Interviewer: The starting design is a 68-residue minibinder against a TetR family transcriptional regulator from Caenispirillum bisanense.

The target sequence is MPGPVSDTPCCDKPAGRGRRPDPRKREAIIEAAAALFVSHGYHITMDAIAAEAGVSKQTIYNLFSTKEDLFGAVIADRGERVFGVLSRPPADAGPEEVLRQVGRQFLALVAGGPAICVQRMMVMAGSDPAVTRRYYENGPRRALTLLATYLRQETEKGRLAVPDPDMAAEAFLGMLNGHMQMRTLMGLQSEWPEEYLRRKAEFAVETFLRAYAVSPA

The binder starts as GGEEARSEIRQLARLARRANPELRPQIELVIDALILLSGAITSEEEMQRLARQARPFVRYFRRKVAAQ

Here is the predicted structure of the unmutated complex.
Amino acid sequence: MPGPVSDTPCCDKPAGRGRRPDPRKREAIIEAAAALFVSHGYHITMDAIAAEAGVSKQTIYNLFSTKEDLFGAVIADRGERVFGVLSRPPADAGPEEVLRQVGRQFLALVAGGPAICVQRMMVMAGSDPAVTRRYYENGPRRALTLLATYLRQETEKGRLAVPDPDMAAEAFLGMLNGHMQMRTLMGLQSEWPEEYLRRKAEFAVETFLRAYAVSPA
Amino acid sequence: GGEEARSEIRQLARLARRANPELRPQIELVIDALILLSGAITSEEEMQRLARQARPFVRYFRRKVAAQ
């Protein structure tokens, strides 16, 4: 039986603690936002999203300072489908296996025709920093942050020796993109064989680990 | 404005719900880009251009979902 909201001495000051809201409320807000951005466009209001999520106006603003932050959280939540292995790696997977999966998933996403068209659209929008900054911060920059965090954690565990995880993350993704990204954006090649992409990911992982694997004592 | 662009985005969202795990992130990347660009557009001409840019994505993914 759920307890009544009793006024016992230990429970009579609920509002003064400054606690973070229930994680389920954060998830509900992100889900509602994702649906409403699709159905009503970017200009949907925070109040409408709160109503759809079944939360108060105070709750949504406690979790997300702005609509732009909430839209970013929607993008980040979707990114967990691709990069979630970095956040929650399998307990029995070493860094080689994790980096191979990330490399393949990254290339499958960014080397595809739709992603290339989106990248070209963002380059063309480059004179509007509000658009391009928002795209960058919630997609590419977030991927870098997730990778850097993973590299830092594996270094702390003694599985890698990465003194500068932020720069190493840039290097890993740089090896994956290589010259391929430039040729694709310029329209010089629009399709890449799956075998080429697999070999590219394997090369990047092998090269990276030669630089950052733990040396034998 | 921008009812045509929103219609294309809604079609992409329906396709994403049907897509397998390899295809779905590609559709969602396009959805997010179109929503973001639409929020920065104030002219009817630019919004019509965005809708025209969205249509090839809808056709492409409709074929990919049907073939999966």
């Amino acid at each position: 039986m759920p307890g009544p909201v009793s006024d016992t001495p230990c429970c009579d000051k609920p509002a003064g603690r400054g606690r973070r809201p229930d994680p389920r409320k954060r998830e509900a807000i992100i889900e509602a936002a994702a649906a409403l951005f699709v159905s009503h466009g970017y200009h949907i209001t925070m109040d409408a999203i709160a109503a759809e999520a079944g939360v108060s106006k105070q709750t949504i603003y406690n979790l997300f300072s702005t609509k732009e932050d909430l839209f970013g959280a929607v993008i980040a939540d979707r990114g967990e489908r691709v990069f979630g292995v970095l956040s929650r790696p399998p307990a029995d997977a070493g860094p080689e296996e994790v980096l191979r999966q990330v490399g393949r998933q990254f290339l499958a996403l960014v080397a595809g025709g739709p992603a290339i068209c989106v990248q070209r659209m963002m380059v063309m929008a480059g004179s509007d920093p509000a658009v391009t900054r928002r795209y960058y911060e919630n997609g590419p920059r977030r991927a870098l942050t997730l990778l850097a965090t993973y590299l830092r954690q594996e270094t702390e565990k003694g599985r890698l020796a990465v003194p500068d995880p932020d720069m190493a993350a840039e290097a890993f993704l740089g090896m994956l993109n290589g010259h391929m990204q430039m040729r694709t954006l310029m329209g010089l090649q629009s399709e890449w064989p799956e075998e080429y992409l697999r070999r590219k990911a394997e090369f990047a992982v092998e090269t990276f680990l030669r630089a950052y694997a733990v040396s034998p004592a | 404005g921008g009812e045509e662009a929103r219609s294309e985005i809604r079609q992409l969202a329906r396709l994403a719900r049907r897509a397998n795990p390899e295809l779905r992130p590609q559709i969602e990347l396009v959805i997010d880009a179109l929503i973001l660009l639409s929020g920065a557009i104030t002219s009817e001409e630019e919004m019509q251009r965005l809708a025209r840019q969205a249509r090839p994505f809808v056709r492409y993914f409709r074929r990919k979902v049907a073939a999966q």

How does it sit?

Designer: Helix 2 lies at the centre. Its L29, A33, I35, L36 and L37 cover a largely hydrophobic target surface that includes F71, V118, M121 and Y135, while its E28 and D32 form salt bridges with target R81 and R78. Helix 1 rests against target V38, S39 and H40, and aromatic residues of helix 3 gather around target P114. All structures and binding effects here are computed, not measured.

Interviewer: The first trial is E28D+L29F, both in helix 2. Binder E28 touches target R78 and bridges to R81, and L29 lies against target L109, A115 and V118. What happens?

Designer: The variant is predicted to bind more weakly. D28 still touches R78 but loses R81, probably because aspartate is a carbon shorter. F29 adds target Y135, while binder A40 replaces L36 against target V131. Either mutation could be responsible.

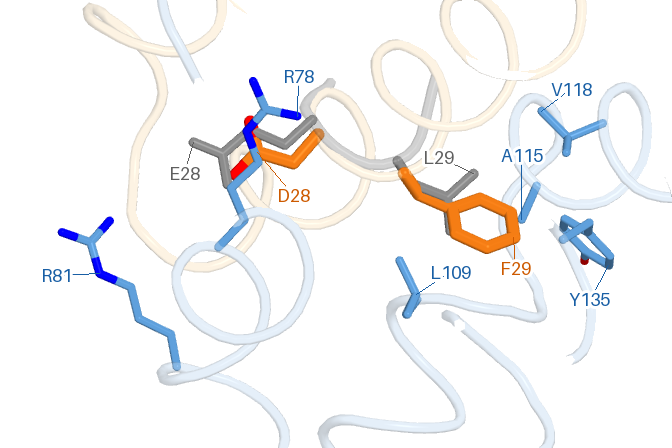
E28D+L29F near target R78, R81, V118 and Y135, with old side chains gray, new ones orange and target residues blue. Here and below, any dashes link polar atoms that lie close in one sampled model; a bond that most other predictions lack is treated as absent in the text.

Interviewer: What about E28R+F61L? That changes the same glutamate and a helix 3 ring resting on target P114.

Designer: It ranks far lower, and the model cannot place the binder reliably. An arginine facing target R78 and R81 would plausibly turn attraction into repulsion, though losing the ring may also contribute.

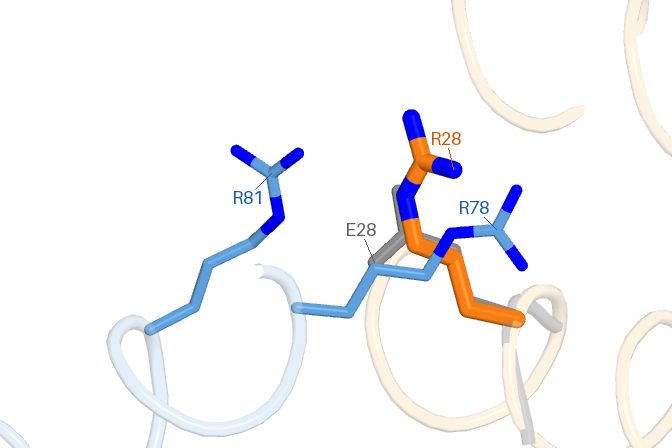
E28R overlaid on the earlier pose, beside target R78 and R81.

Interviewer: L29F+Q53N pairs the leucine by target V118 with a helix 3 glutamine that touches target M121. How does it fare?

Designer: This pair is expected to reduce affinity. F29 again reaches Y135, and N53 keeps M121. Binder Q26 also gains a hydrogen bond to the backbone of target A108, and binder F57 meets V118. These added contacts don't explain the decline.

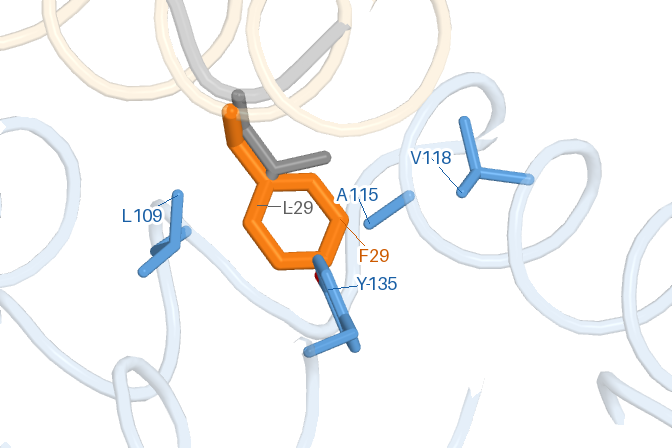
L29F among target L109, A115, V118 and Y135.

Interviewer: And E28D+Q53N, shortening the binder side chains that meet target R81 and M121?

Designer: Predicted binding is far weaker, with no dependable placement. Each mutation had a milder outcome alongside L29F, so the combination may matter, but there are no trustworthy contacts to show how.

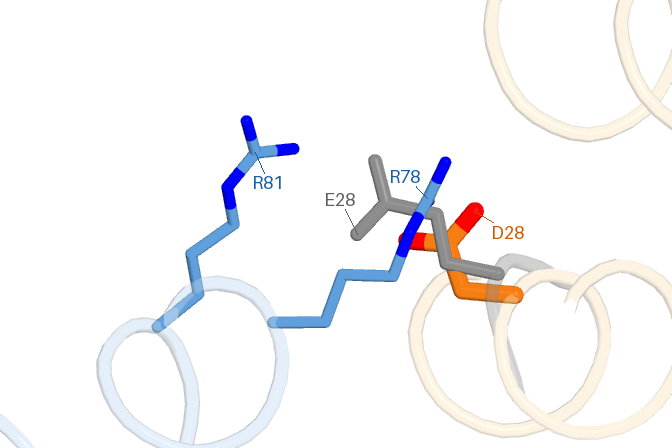
E28D with target R78 and R81.

Interviewer: In A40T+F61L, binder A40 of helix 2 only grazes target D128 and V131, while F61 is the ring on P114. What is the result?

Designer: It ranks lower. T40 settles against V131, but L61 loses lasting contact with the target. Binder Q26 picks up P114, and L34 and L50 reach M121, yet R10 and A13 in helix 1 let go of target V38. The binder may shift without the ring, although threonine could also be the cause.

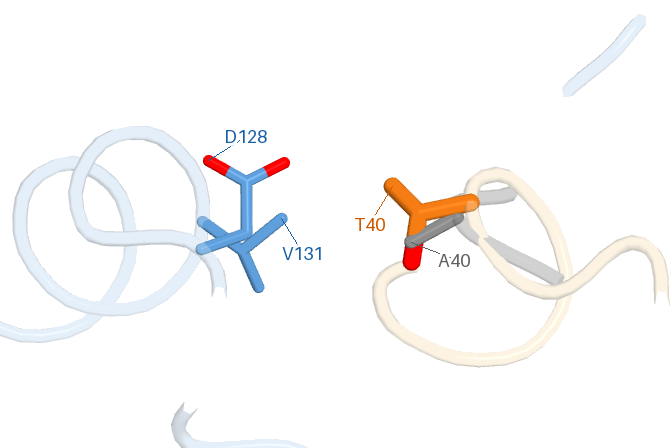
A40T beside target D128 and V131.

Interviewer: Take V30Y+D32E in helix 2. Binder V30 touches target P114, and D32 lies against target I75 while bridging to R78.

Designer: A large reduction in affinity is expected, and the binding position becomes uncertain. Glutamate keeps the charge, so any fault there probably lies in its extra length. Tyrosine may also be too big for the space beside P114.

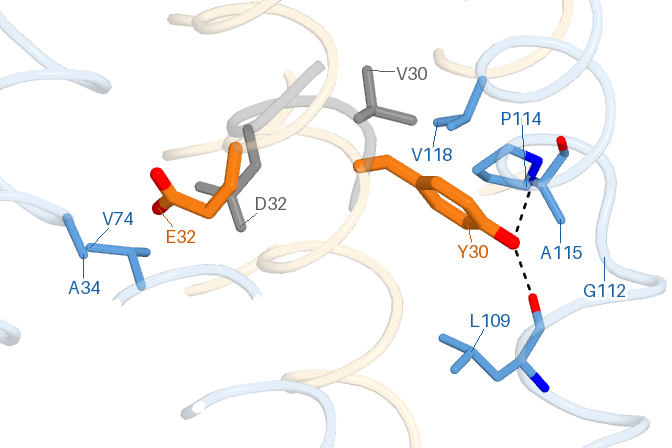
V30Y+D32E with target V74, L109, P114 and V118.

Interviewer: What of V30Y+Y60V, which exchanges the side chains of two binder residues touching target P114?

Designer: That also ranks far lower, with no convincing complex. Removing a ring from helix 3 apparently doesn't make room for one on helix 2. Crowding at position 30 and loss of the Y60 contact are both possible causes.

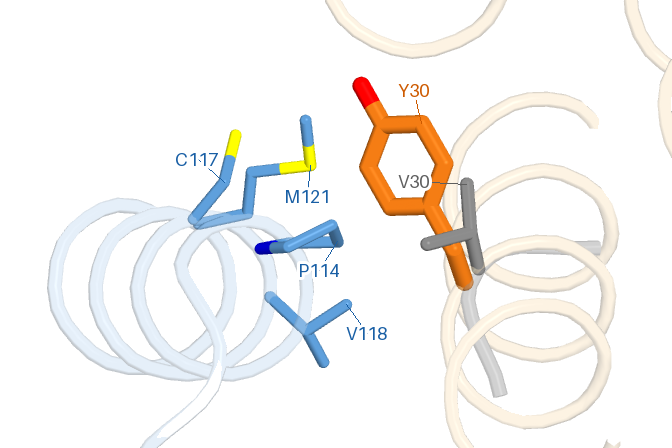
V30Y near target P114, C117, V118 and M121.

Interviewer: In R24W+V30W, binder R24 starts close to the like-charged target R81, and V30 is against P114. How do tryptophans do?

Designer: The design is predicted to bind much more weakly, and its placement is unreliable. Any relief from charge repulsion is hidden. Every variant with a large ring at position 30 has dropped sharply, which suggests limited room, though each carries another mutation.

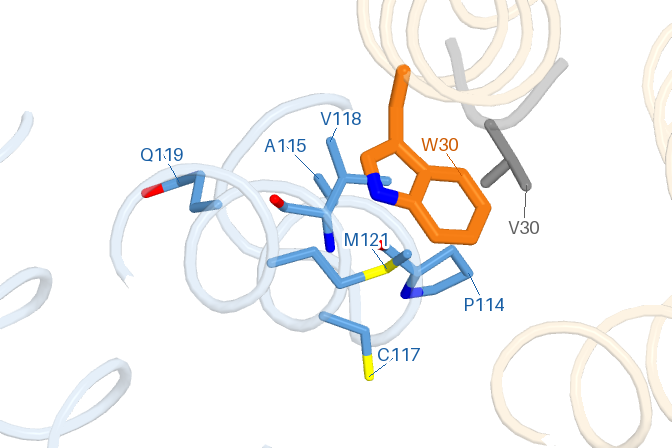
V30W superimposed on the earlier pose, near target P114, C117 and V118.

Interviewer: Next is L29F+S38A. Binder L29 sits by target L109, A115 and V118, and S38 in helix 2 brushes target Y42 and H43.

Designer: The pair ranks lower. A38 makes no persistent contact, F29 adds Y135, and binder L36 loses target V131. L29F has now accompanied a decline with three different partners, so I infer that leucine fits this hydrophobic patch better than a rigid ring does.

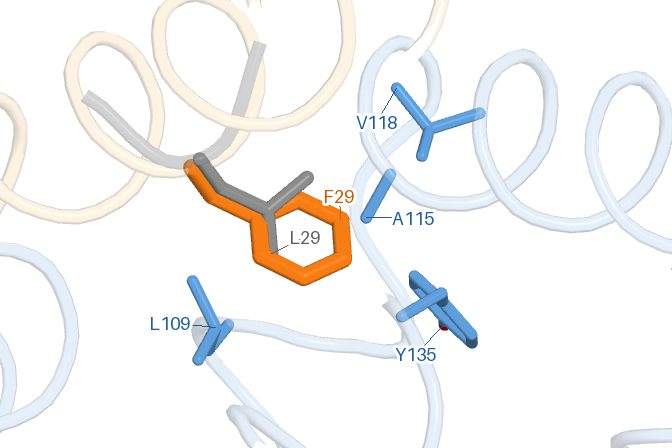
L29F against target L109, A115, V118 and Y135.

Interviewer: E28Q+D32E alters both binder acids that face target R78 and R81. What is predicted?

Designer: Much weaker binding, without a well-defined complex. Glutamine keeps the length of E28 but drops its charge, and glutamate keeps the charge of D32 but changes its reach. The arginines may need both properties, although this trial cannot separate them.

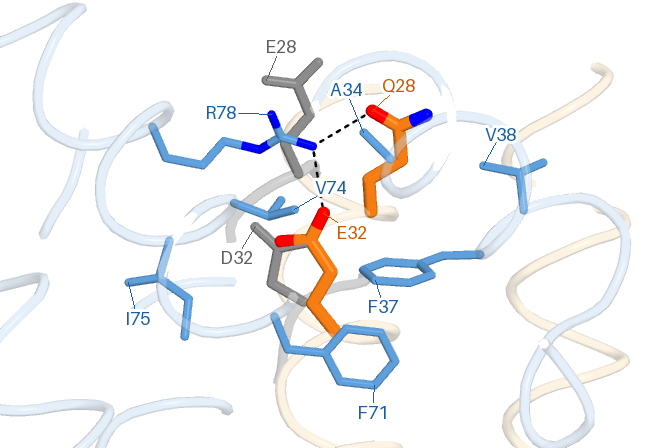
E28Q+D32E with target F71, V74, I75 and R78.

Interviewer: How about R24D+D32Q, at the binder arginine near target R81 and the aspartate bridging to R78?

Designer: It ranks far lower, and the model finds no reliable arrangement. An acid near R81 looks attractive in principle, but glutamine at 32 cannot form a salt bridge. That loss is my likelier explanation.

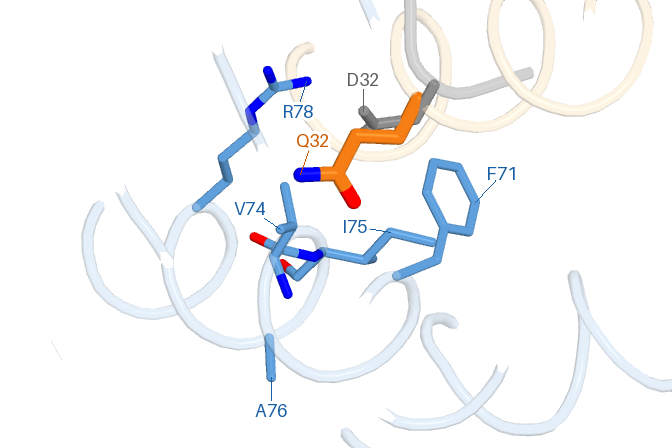
D32Q laid over the earlier pose, near target F71, I75 and R78.

Interviewer: A5V+E28D combines a helix 1 alanine that stays clear of the target with the glutamate bridging to R81. Where does it land?

Designer: Predicted affinity is essentially unchanged, so the starting design remains the running best. V5 stays off the target, D28 touches only R78, and binder Q53 loses M121. The R81 bridge therefore seems dispensable in some combinations. Valine might compensate, but the contacts don't show how.

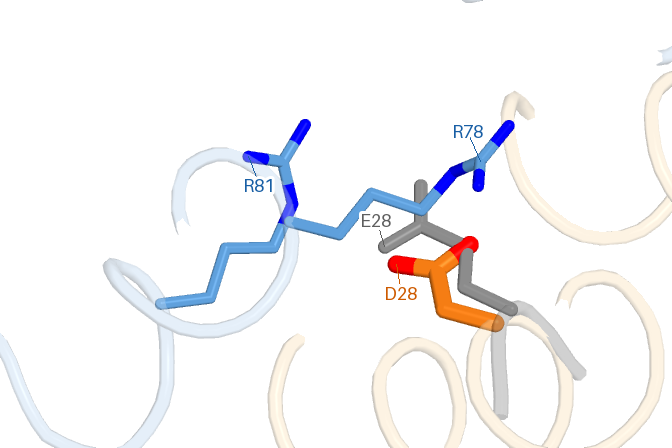
E28D next to target R78 and R81.

Interviewer: Now A5V+E22V. Neither binder A5 nor E22, in the loop before helix 2, has a regular partner on the target.

Designer: This variant is expected to enhance affinity and becomes the running best, so both mutations carry forward. V5 still makes no lasting contact, while V22 just grazes target A108. Binder Q26 gains a hydrogen bond to the A108 backbone, though R10 loses V38 and Q53 loses M121. Valine may help the loop settle, but that hydrogen bond also appeared in the lower-ranked L29F+Q53N, and neither mutation is isolated.

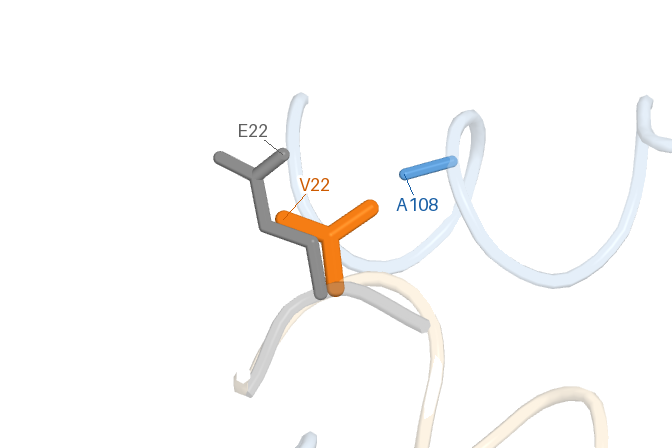
E22V beside target A108.

Interviewer: On that background comes D32A+F57H. Binder D32 bridges to target R78, and F57 in helix 3 covers target P114, C117 and M121.

Designer: It ranks far below the running best, with no trustworthy placement. Alanine removes the charge, and histidine brings a more polar ring to a hydrophobic patch. Either could hurt, although every variant that changes D32 has fallen steeply.

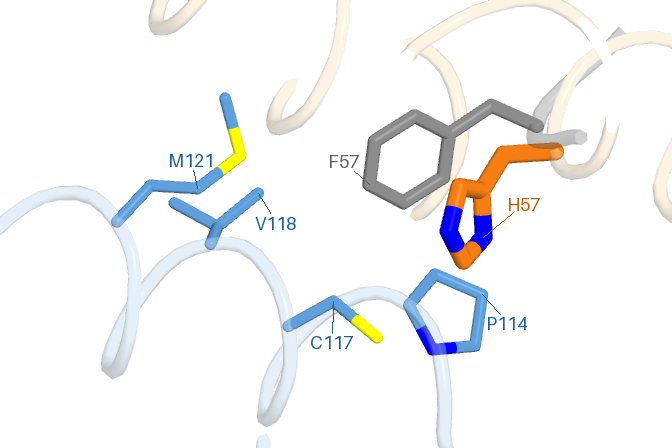
F57H overlaid on the earlier pose, with target P114, C117, V118 and M121.

Interviewer: What about L34F+F57M? Binder L34 in helix 2 only skims target M121, which F57 touches along with P114 and C117.

Designer: It ranks about level with the running best and isn't kept. M57 holds P114 and C117 but gives up M121, which F34 now covers. Binder V30 and Q53 regain P114 and M121 respectively, and R24 loses contact with R81. The mutations may offset each other by keeping the patch under hydrophobic cover.

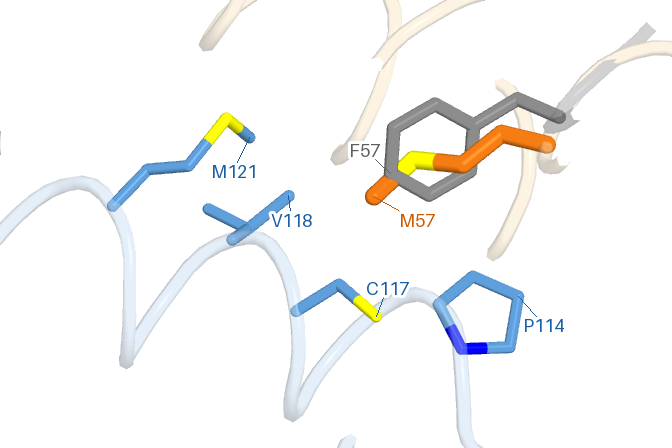
F57M near target P114, C117, V118 and M121.

Interviewer: E8Y+I9T is in helix 1. Binder E8 has no sustained target contact, and I9 rests against target V38. How does it compare?

Designer: It is predicted to bind more tightly and becomes the running best. T9 keeps the V38 contact and adds a hydrogen bond to its backbone, and binder R10 returns to V38. Threonine is branched like isoleucine but carries a hydroxyl, which plausibly suits this spot. Y8 stays off the target, though an indirect contribution cannot be excluded.

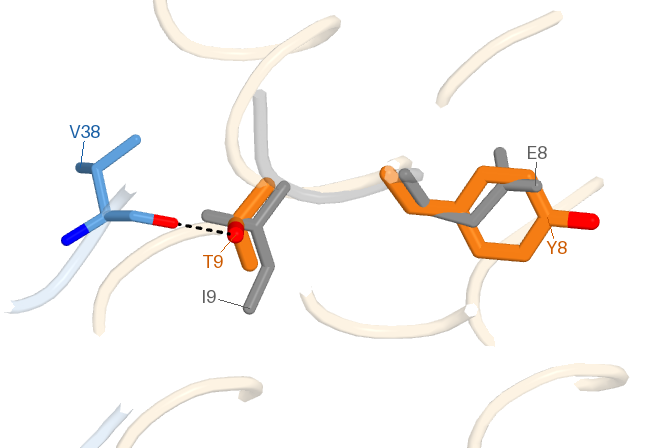
E8Y+I9T with target V38.

Interviewer: Which design is best overall?

Designer: The one carrying A5V+E8Y+I9T+E22V. It ranks far higher than the start, and its interface is modelled with confidence. Binder R10 also hydrogen bonds to the backbone of target S39, and E28 bridges to both R78 and R81.

Its sequence is GGEEVRSYTRQLARLARRANPVLRPQIELVIDALILLSGAITSEEEMQRLARQARPFVRYFRRKVAAQ

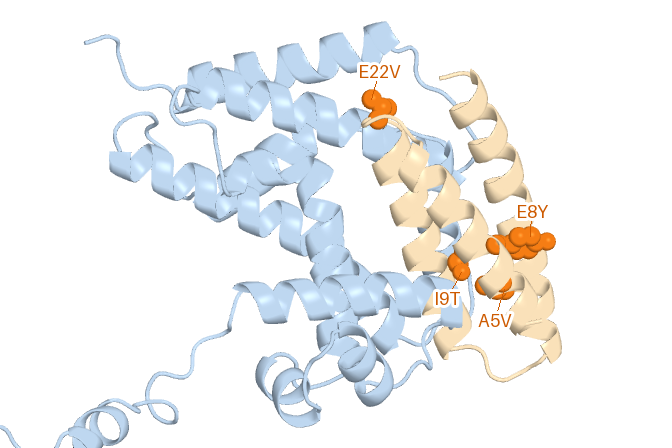
The final complex, with the target pale blue, the binder pale orange and side chains that differ from the start as orange spheres.

Interviewer: So what does this target want from a binder?

Designer: The predictions favor acids facing target R78 and R81: aspartate at binder position 32 and preferably glutamate at 28. They favor hydrophobic cover from helix 2, with leucine at 29, although I35, L36 and L37 go untested. Around target P114, they favor compact V30 and the rings of Y60 and F61, plus a hydrophobic residue at 57. At the edges, they favor threonine at 9 to hydrogen bond with the target V38 backbone, and valine at 22, each seen only with a companion mutation.

Since all mutations come in pairs, the cautions are also inferences. The predictions argue against replacing D32, removing or reversing the charge at 28, and putting large rings at 29 or 30.